A minibinder against a bacterial host attachment protein

The site on this gammaproteobacterial host attachment protein posed a problem of mixed chemistry. Helices and strands presented leucine, phenylalanine and alanine, interspersed with serines, a lysine and a histidine. A binder had to cover the nonpolar surface without stranding polar groups that would otherwise be satisfied by water.

The target sequence was: MNSAESLSQKSYWVVVADESRAIVYTRDTKRSSLSELFELENPVARQKTSSQISDRGGRSFDSHGQGRHTMTREKTDPKKHAAVAFAKEIAGKIAAAKHAGSCRDYSLVAAPRFLGVLRDALETAGHADALQTIDKDMVGQDTTAIETLLNKS

The starting binder, of 81 residues, was: SYRAEVERLIGLMKEAGDRGDYDRLLEKYQEARAVLAQMVREGLIDLAERIVERQIAKYKGEVAADTAFVLLVQLRRARAQ

Every structure and outcome here was computed, by comparing predicted interfaces, and none was measured. The binder met the target through its second helix, including positions 26 to 41, and its fourth, including positions 66 to 78. At each step a script made one swap in the current lead, initially the starting binder, and the variant was judged against that lead.

The first step, L26→N, replaced a helix 2 leucine that grazed the target's H99 and A100. Carrying it, the binder was predicted to bind far more weakly. Asparagine still brushed both residues, along with the target's G101, but the binder's Q74 lost its hydrogen bonds to the target backbone. A small polar residue with little liking for helices may have unsettled the binder's own packing.

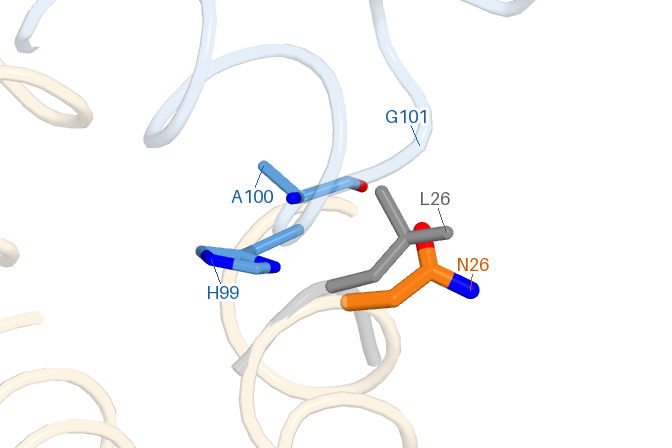
L26→N near the target's H99, A100 and G101, with the old binder overlaid on the new pose, the old side chain gray, the new one orange and target residues blue. Here and below, any dashes link polar atoms that lie close in one sampled model; only those that persist from model to model count as bonds in the text.

L75→K altered a helix 4 leucine that rested against the target's L7. The swap was judged likely to be severely detrimental to binding. No reliable bound arrangement emerged, plausibly because a charge had entered a contact between two leucines.

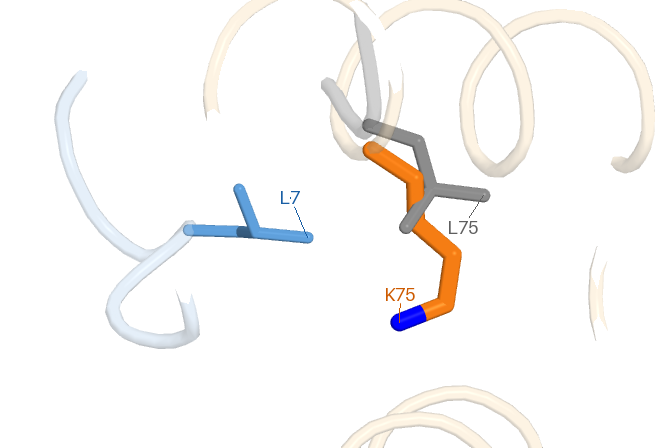
L75→K beside the target's L7.

L26→F returned to the leucine at the edge of the target's H99 and A100. Its computed effect on binding was about neutral, and the lead was retained. Phenylalanine sat more firmly on both residues, while the binder's A78 lost its packing against the target's S3. Given the asparagine result, hydrophobic character seemed to matter more here than extra contact.

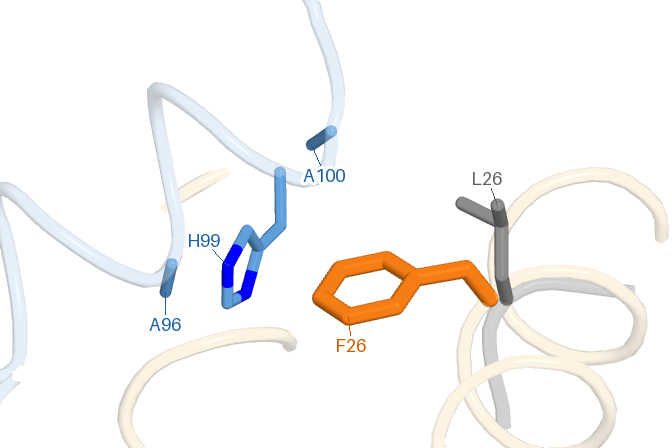
L26→F with the target's A96, H99 and A100.

F69→L exchanged a helix 4 ring that lay against the target's F38 and K93. The expectation was that it greatly weakened binding. The variant could not be placed with confidence. Leucine kept the hydrophobicity but presumably could not replace a flat face suited to both an aromatic neighbour and a lysine's methylenes.

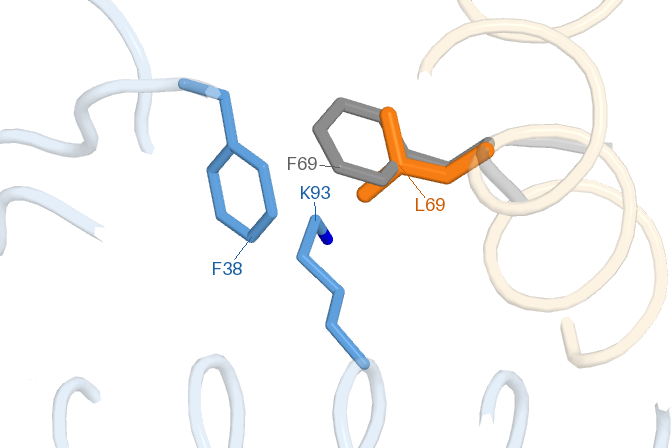
L26's helix 4 neighbour in the series, F69→L, overlaid on the earlier pose with the target's F38 and K93.

Q74→R replaced a helix 4 glutamine that hydrogen-bonded to the backbone of the target's L7 and Q9 and touched its L7 and S102. With arginine, the binder was probably a far weaker one. The prediction settled on no dependable pose, suggesting too little room for a long, charged side chain.

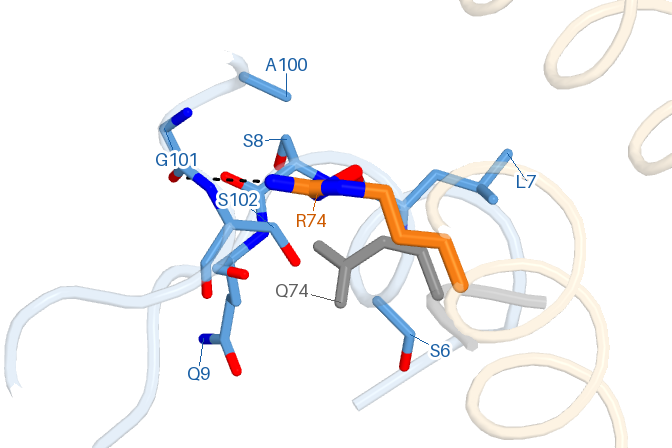
Q74→R with the target's S6 to Q9 and A100 to S102.

Y29→L removed a helix 2 tyrosine that leaned on the target's A100. This was predicted to be very harmful to binding. The complex was left without a trustworthy geometry, perhaps because leucine lacked the ring's reach and breadth.

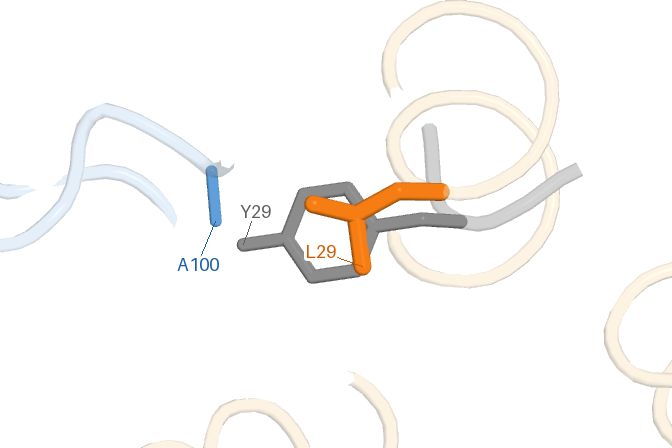
Y29→L beside the target's A100.

Q74→H revisited the glutamine bonded to the backbone of the target's L7 and Q9. The computed verdict was strongly unfavorable. Histidine kept the bond to L7 and lost that to Q9, while both it and the binder's Y29 gained hydrogen bonds to the target's S102. These evidently did not compensate, possibly because a rigid ring was awkward in a confined space.

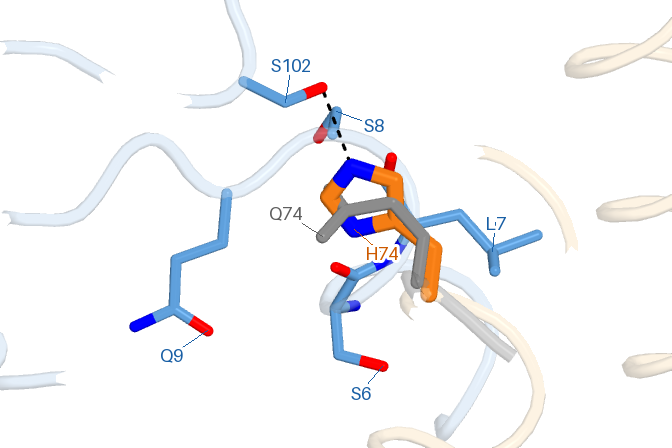
Q74→H with the target's S6 to Q9 and S102.

R76→M changed a helix 4 arginine that only skimmed the target's L37 and F38. Binding was expected to remain essentially unchanged, so the lead stood. Methionine made just a glancing contact with L37, implying a peripheral position where the charge contributed little.

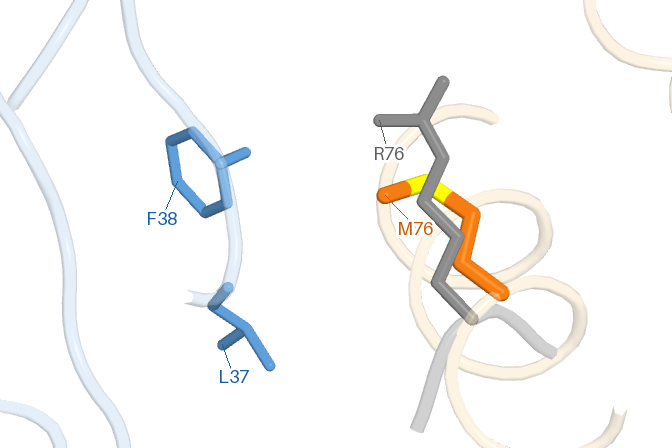
R76→M near the target's L37 and F38.

A78→R enlarged a helix 4 alanine that nestled against the target's S3 and shared a backbone hydrogen bond with it. The resulting binder was predicted to be weaker. Arginine lay on the target's L7 instead, the binder's R41 moved from the target's A4 to S3, and its V40 lost S3. The added bulk apparently disturbed a close approach to the target's N-terminal helix.

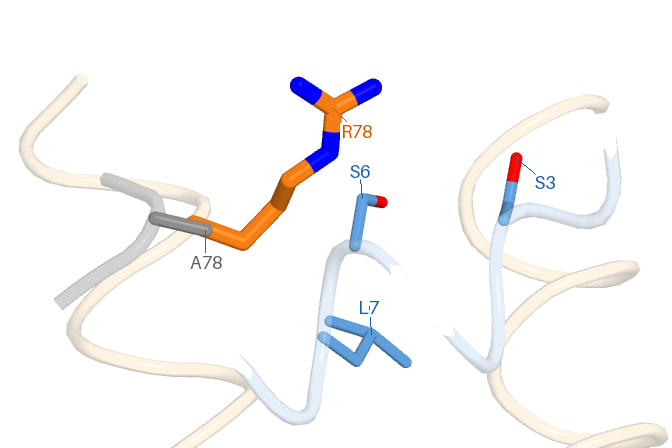
A78→R with the target's S3, S6 and L7.

V70→H replaced a helix 4 valine seated on the target's A96 and A97. It was judged likely to impair binding greatly. No convincing complex was obtained. A larger, polar ring was probably ill suited to a snug patch of methyl groups.

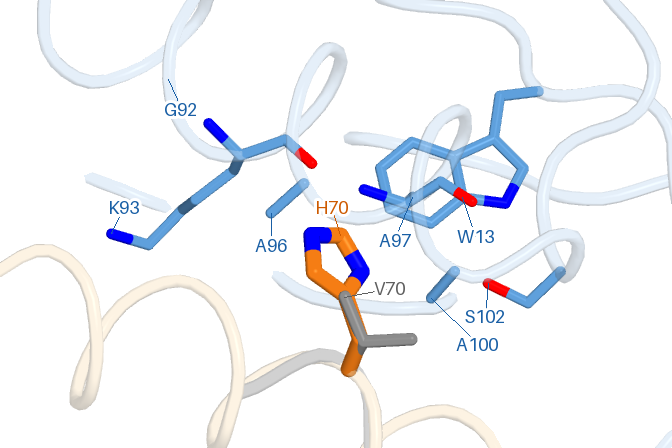
V70→H overlaid on the earlier pose, with target residues including W13, K93, A96 and A97.

Q81→E charged the binder's terminal loop residue, which had fleeting contact with the target's S6 and Q9. The predicted effect on binding was unfavorable. Glutamate gained a hydrogen bond to S6, but the binder's Q74, L75 and A78 lost contacts with the target's Q9, L7 and S3, respectively. The new bond may have drawn the helix end out of position.

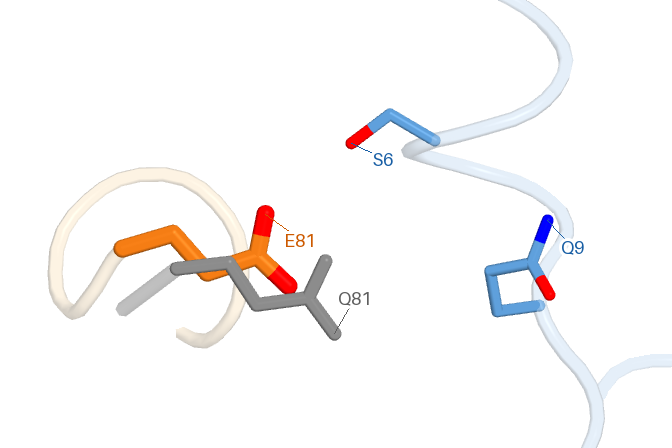
Q81→E with the target's S6 and Q9.

L75→V shortened the leucine that met the target's L7. The expectation was that it weakened binding. Valine held no consistent target contact, and the binder's Q74 and A78 each lost an interaction. Hydrophobicity alone therefore seemed insufficient without leucine's shape.

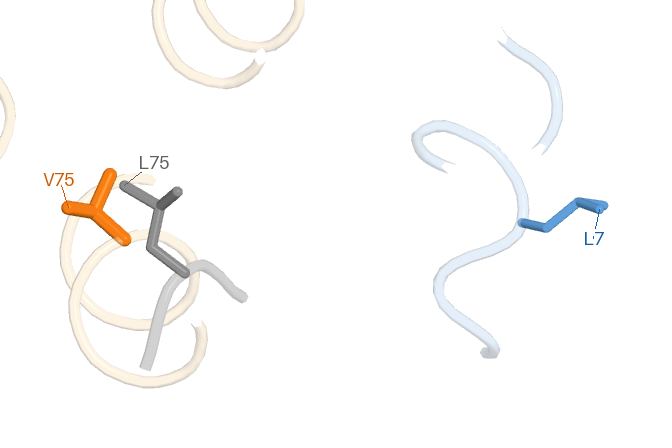
L75→V beside the target's L7.

F69→D put an acid in place of the ring lying on the target's F38 and K93. This binder was predicted to be much weaker than the lead. Although aspartate could in principle pair with the lysine, no credible pose was found. As with leucine, loss of the aromatic surface was the likely cause.

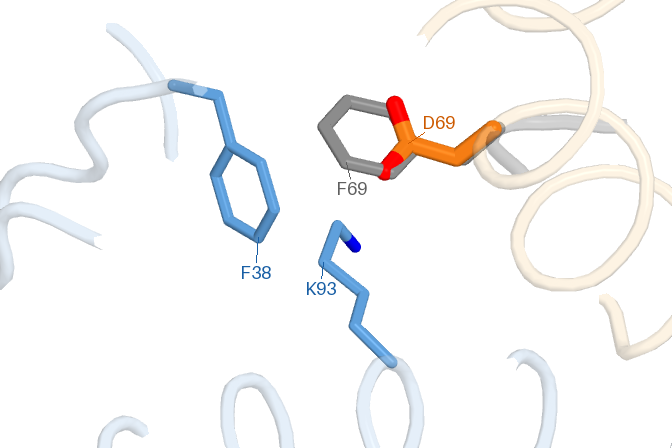
F69→D overlaid on the earlier pose, with the target's F38 and K93.

Q74→A trimmed away the amide that bonded to the backbone of the target's L7 and Q9. The swap was predicted to benefit binding, and the variant became the current lead. Alanine retained only the packing against L7. Together with arginine and histidine, this suggested a cramped position where a small, helix-favoring residue was worth more than glutamine's hydrogen bonds.

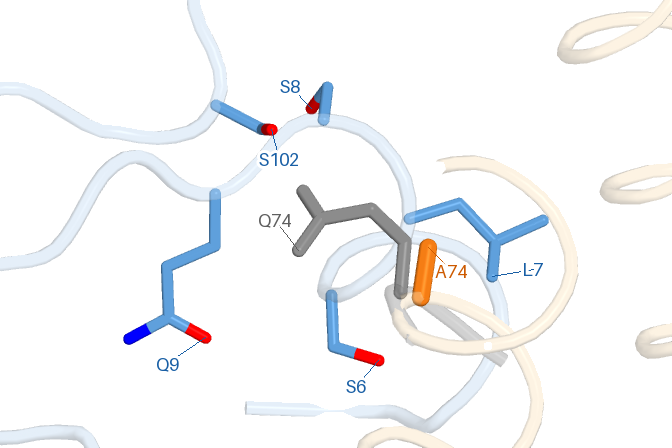
Q74→A with the target's S6 to Q9 and S102.

R77→Q was made in this new lead, where the helix 4 arginine touched the target's Q9 and L37, hydrogen-bonded to its S11 and formed a salt bridge with its D28. The computed assessment was unfavorable. Glutamine kept only L37, and the binder's L26, R41 and L75 also lost contacts. A shorter, neutral side chain presumably could not span the same polar partners.

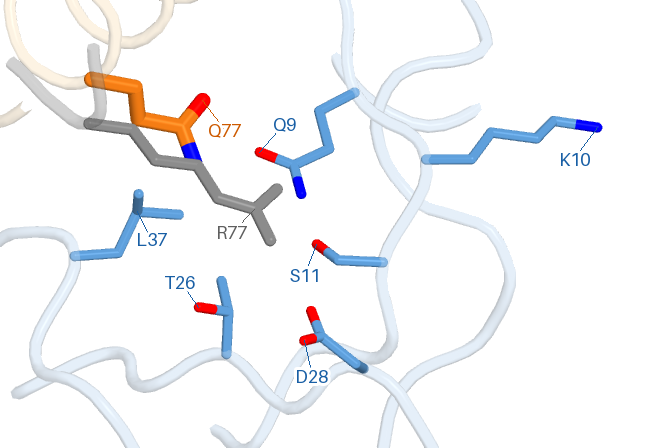
R77→Q with target residues including Q9, S11, D28 and L37.

T67→Y replaced a helix 4 threonine that scarcely reached the target's A96. It was expected to strengthen binding greatly, and it joined Q74→A in the current lead. Tyrosine covered the target's A96 and H99 and hydrogen-bonded to H99, while the binder's D66 gained packing against the target's K93. The ring probably filled unused space, outweighing the loss of the binder's Y22 backbone bond to H99 and its L26 contact with the target's A100.

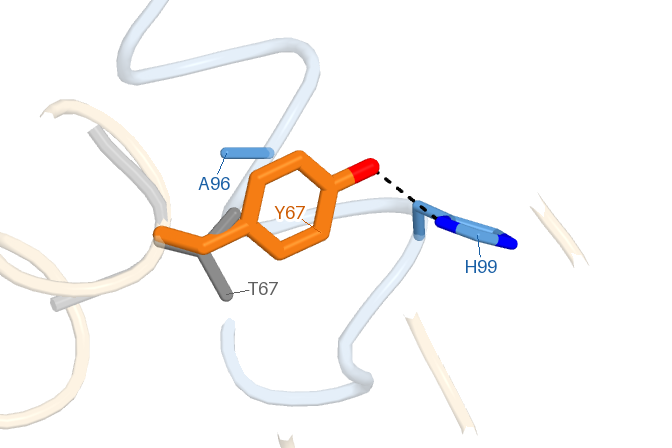
T67→Y with the target's A96 and H99.

L75→I substituted an isomer for the leucine on the target's L7. Carrying it, the binder was predicted to be far weaker than the current lead. The pose shifted, leaving isoleucine just brushing the target's I53 and the binder's V73 parted from the target's F38. As with valine, branching next to the backbone may have suited neither the helix nor the contact.

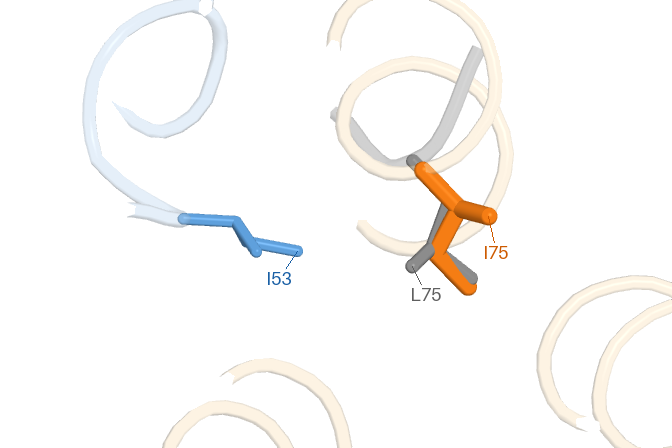
L75→I near the target's I53, with the old binder overlaid on the new pose.

R41→W exchanged a helix 2 arginine that lay against the target's A4. It was judged probably neutral for binding and was not carried forward. Tryptophan rested on the target's N2 instead, and the binder's A37 gained contact with the target's L7. This edge of the interface appeared able to trade one contact for another.

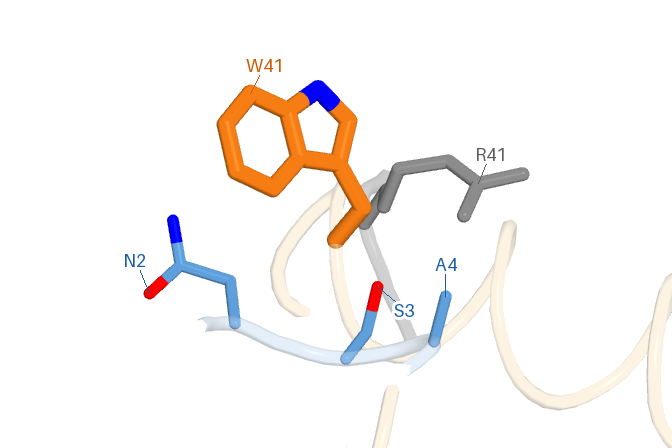
R41→W with the target's N2, S3 and A4.

Y29→I replaced the tyrosine that covered the target's A100. Its predicted effect on binding was markedly unfavorable. Isoleucine hardly reached A100, and the binder's R33 left the target's L7, forming hydrogen bonds to its A100 backbone and S102. Like leucine, it seemed an inadequate substitute for the ring.

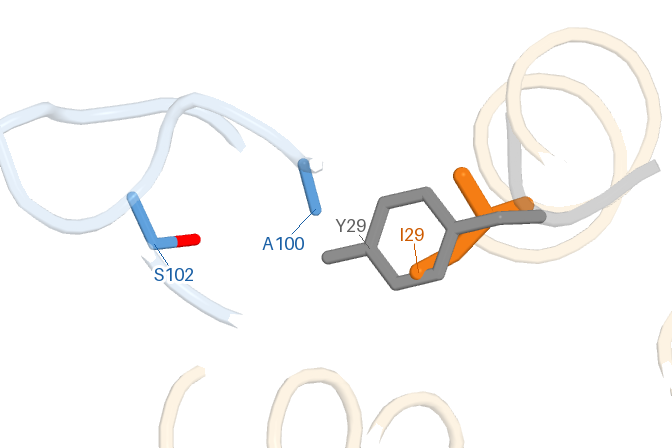
Y29→I with the target's A100 and S102.

The best design overall carried Q74→A + T67→Y. Its interface was predicted with confidence, and its computed binding was far better than that of the starting binder.

Its sequence was: SYRAEVERLIGLMKEAGDRGDYDRLLEKYQEARAVLAQMVREGLIDLAERIVERQIAKYKGEVAADYAFVLLVALRRARAQ

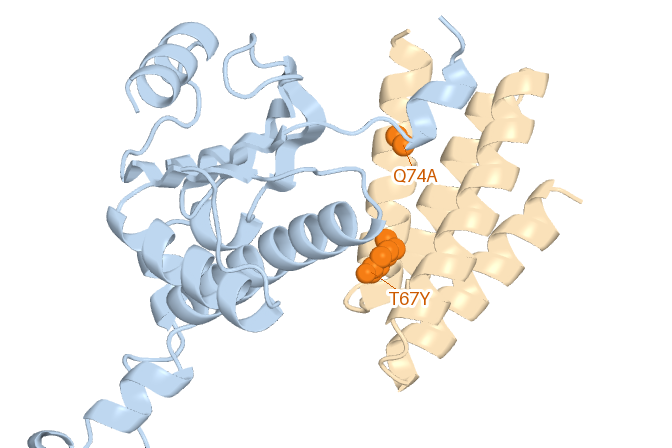
The final complex, with the target pale blue, the binder pale orange and the side chains that differ from the start as orange spheres.

The predictions favored an interface carried by the binder's helix 4. They preferred tyrosine at 67 against the target's A96 and H99, phenylalanine at 69 against its F38 and K93, and compact valine at 70 on its A96 and A97. Near the target's N-terminus, they favored alanine at 74 and 78 and leucine at 75. Arginine was preferred at 77, although in the final model it contacted the target's Q9 and L37 without the earlier salt bridge. On helix 2, they favored tyrosine at 29 over the target's A100 and a hydrophobic residue at 26, while positions 41 and 76 each tolerated the one swap tried.

The predictions argued against bulk at binder positions 70, 74 and 78, loss of the rings at 29 and 69, charge or β-branching at 75, and an acidic side chain at 81. On this site they favored a close fit of shape, and rewarded an added hydrogen bond only where it came with new packing.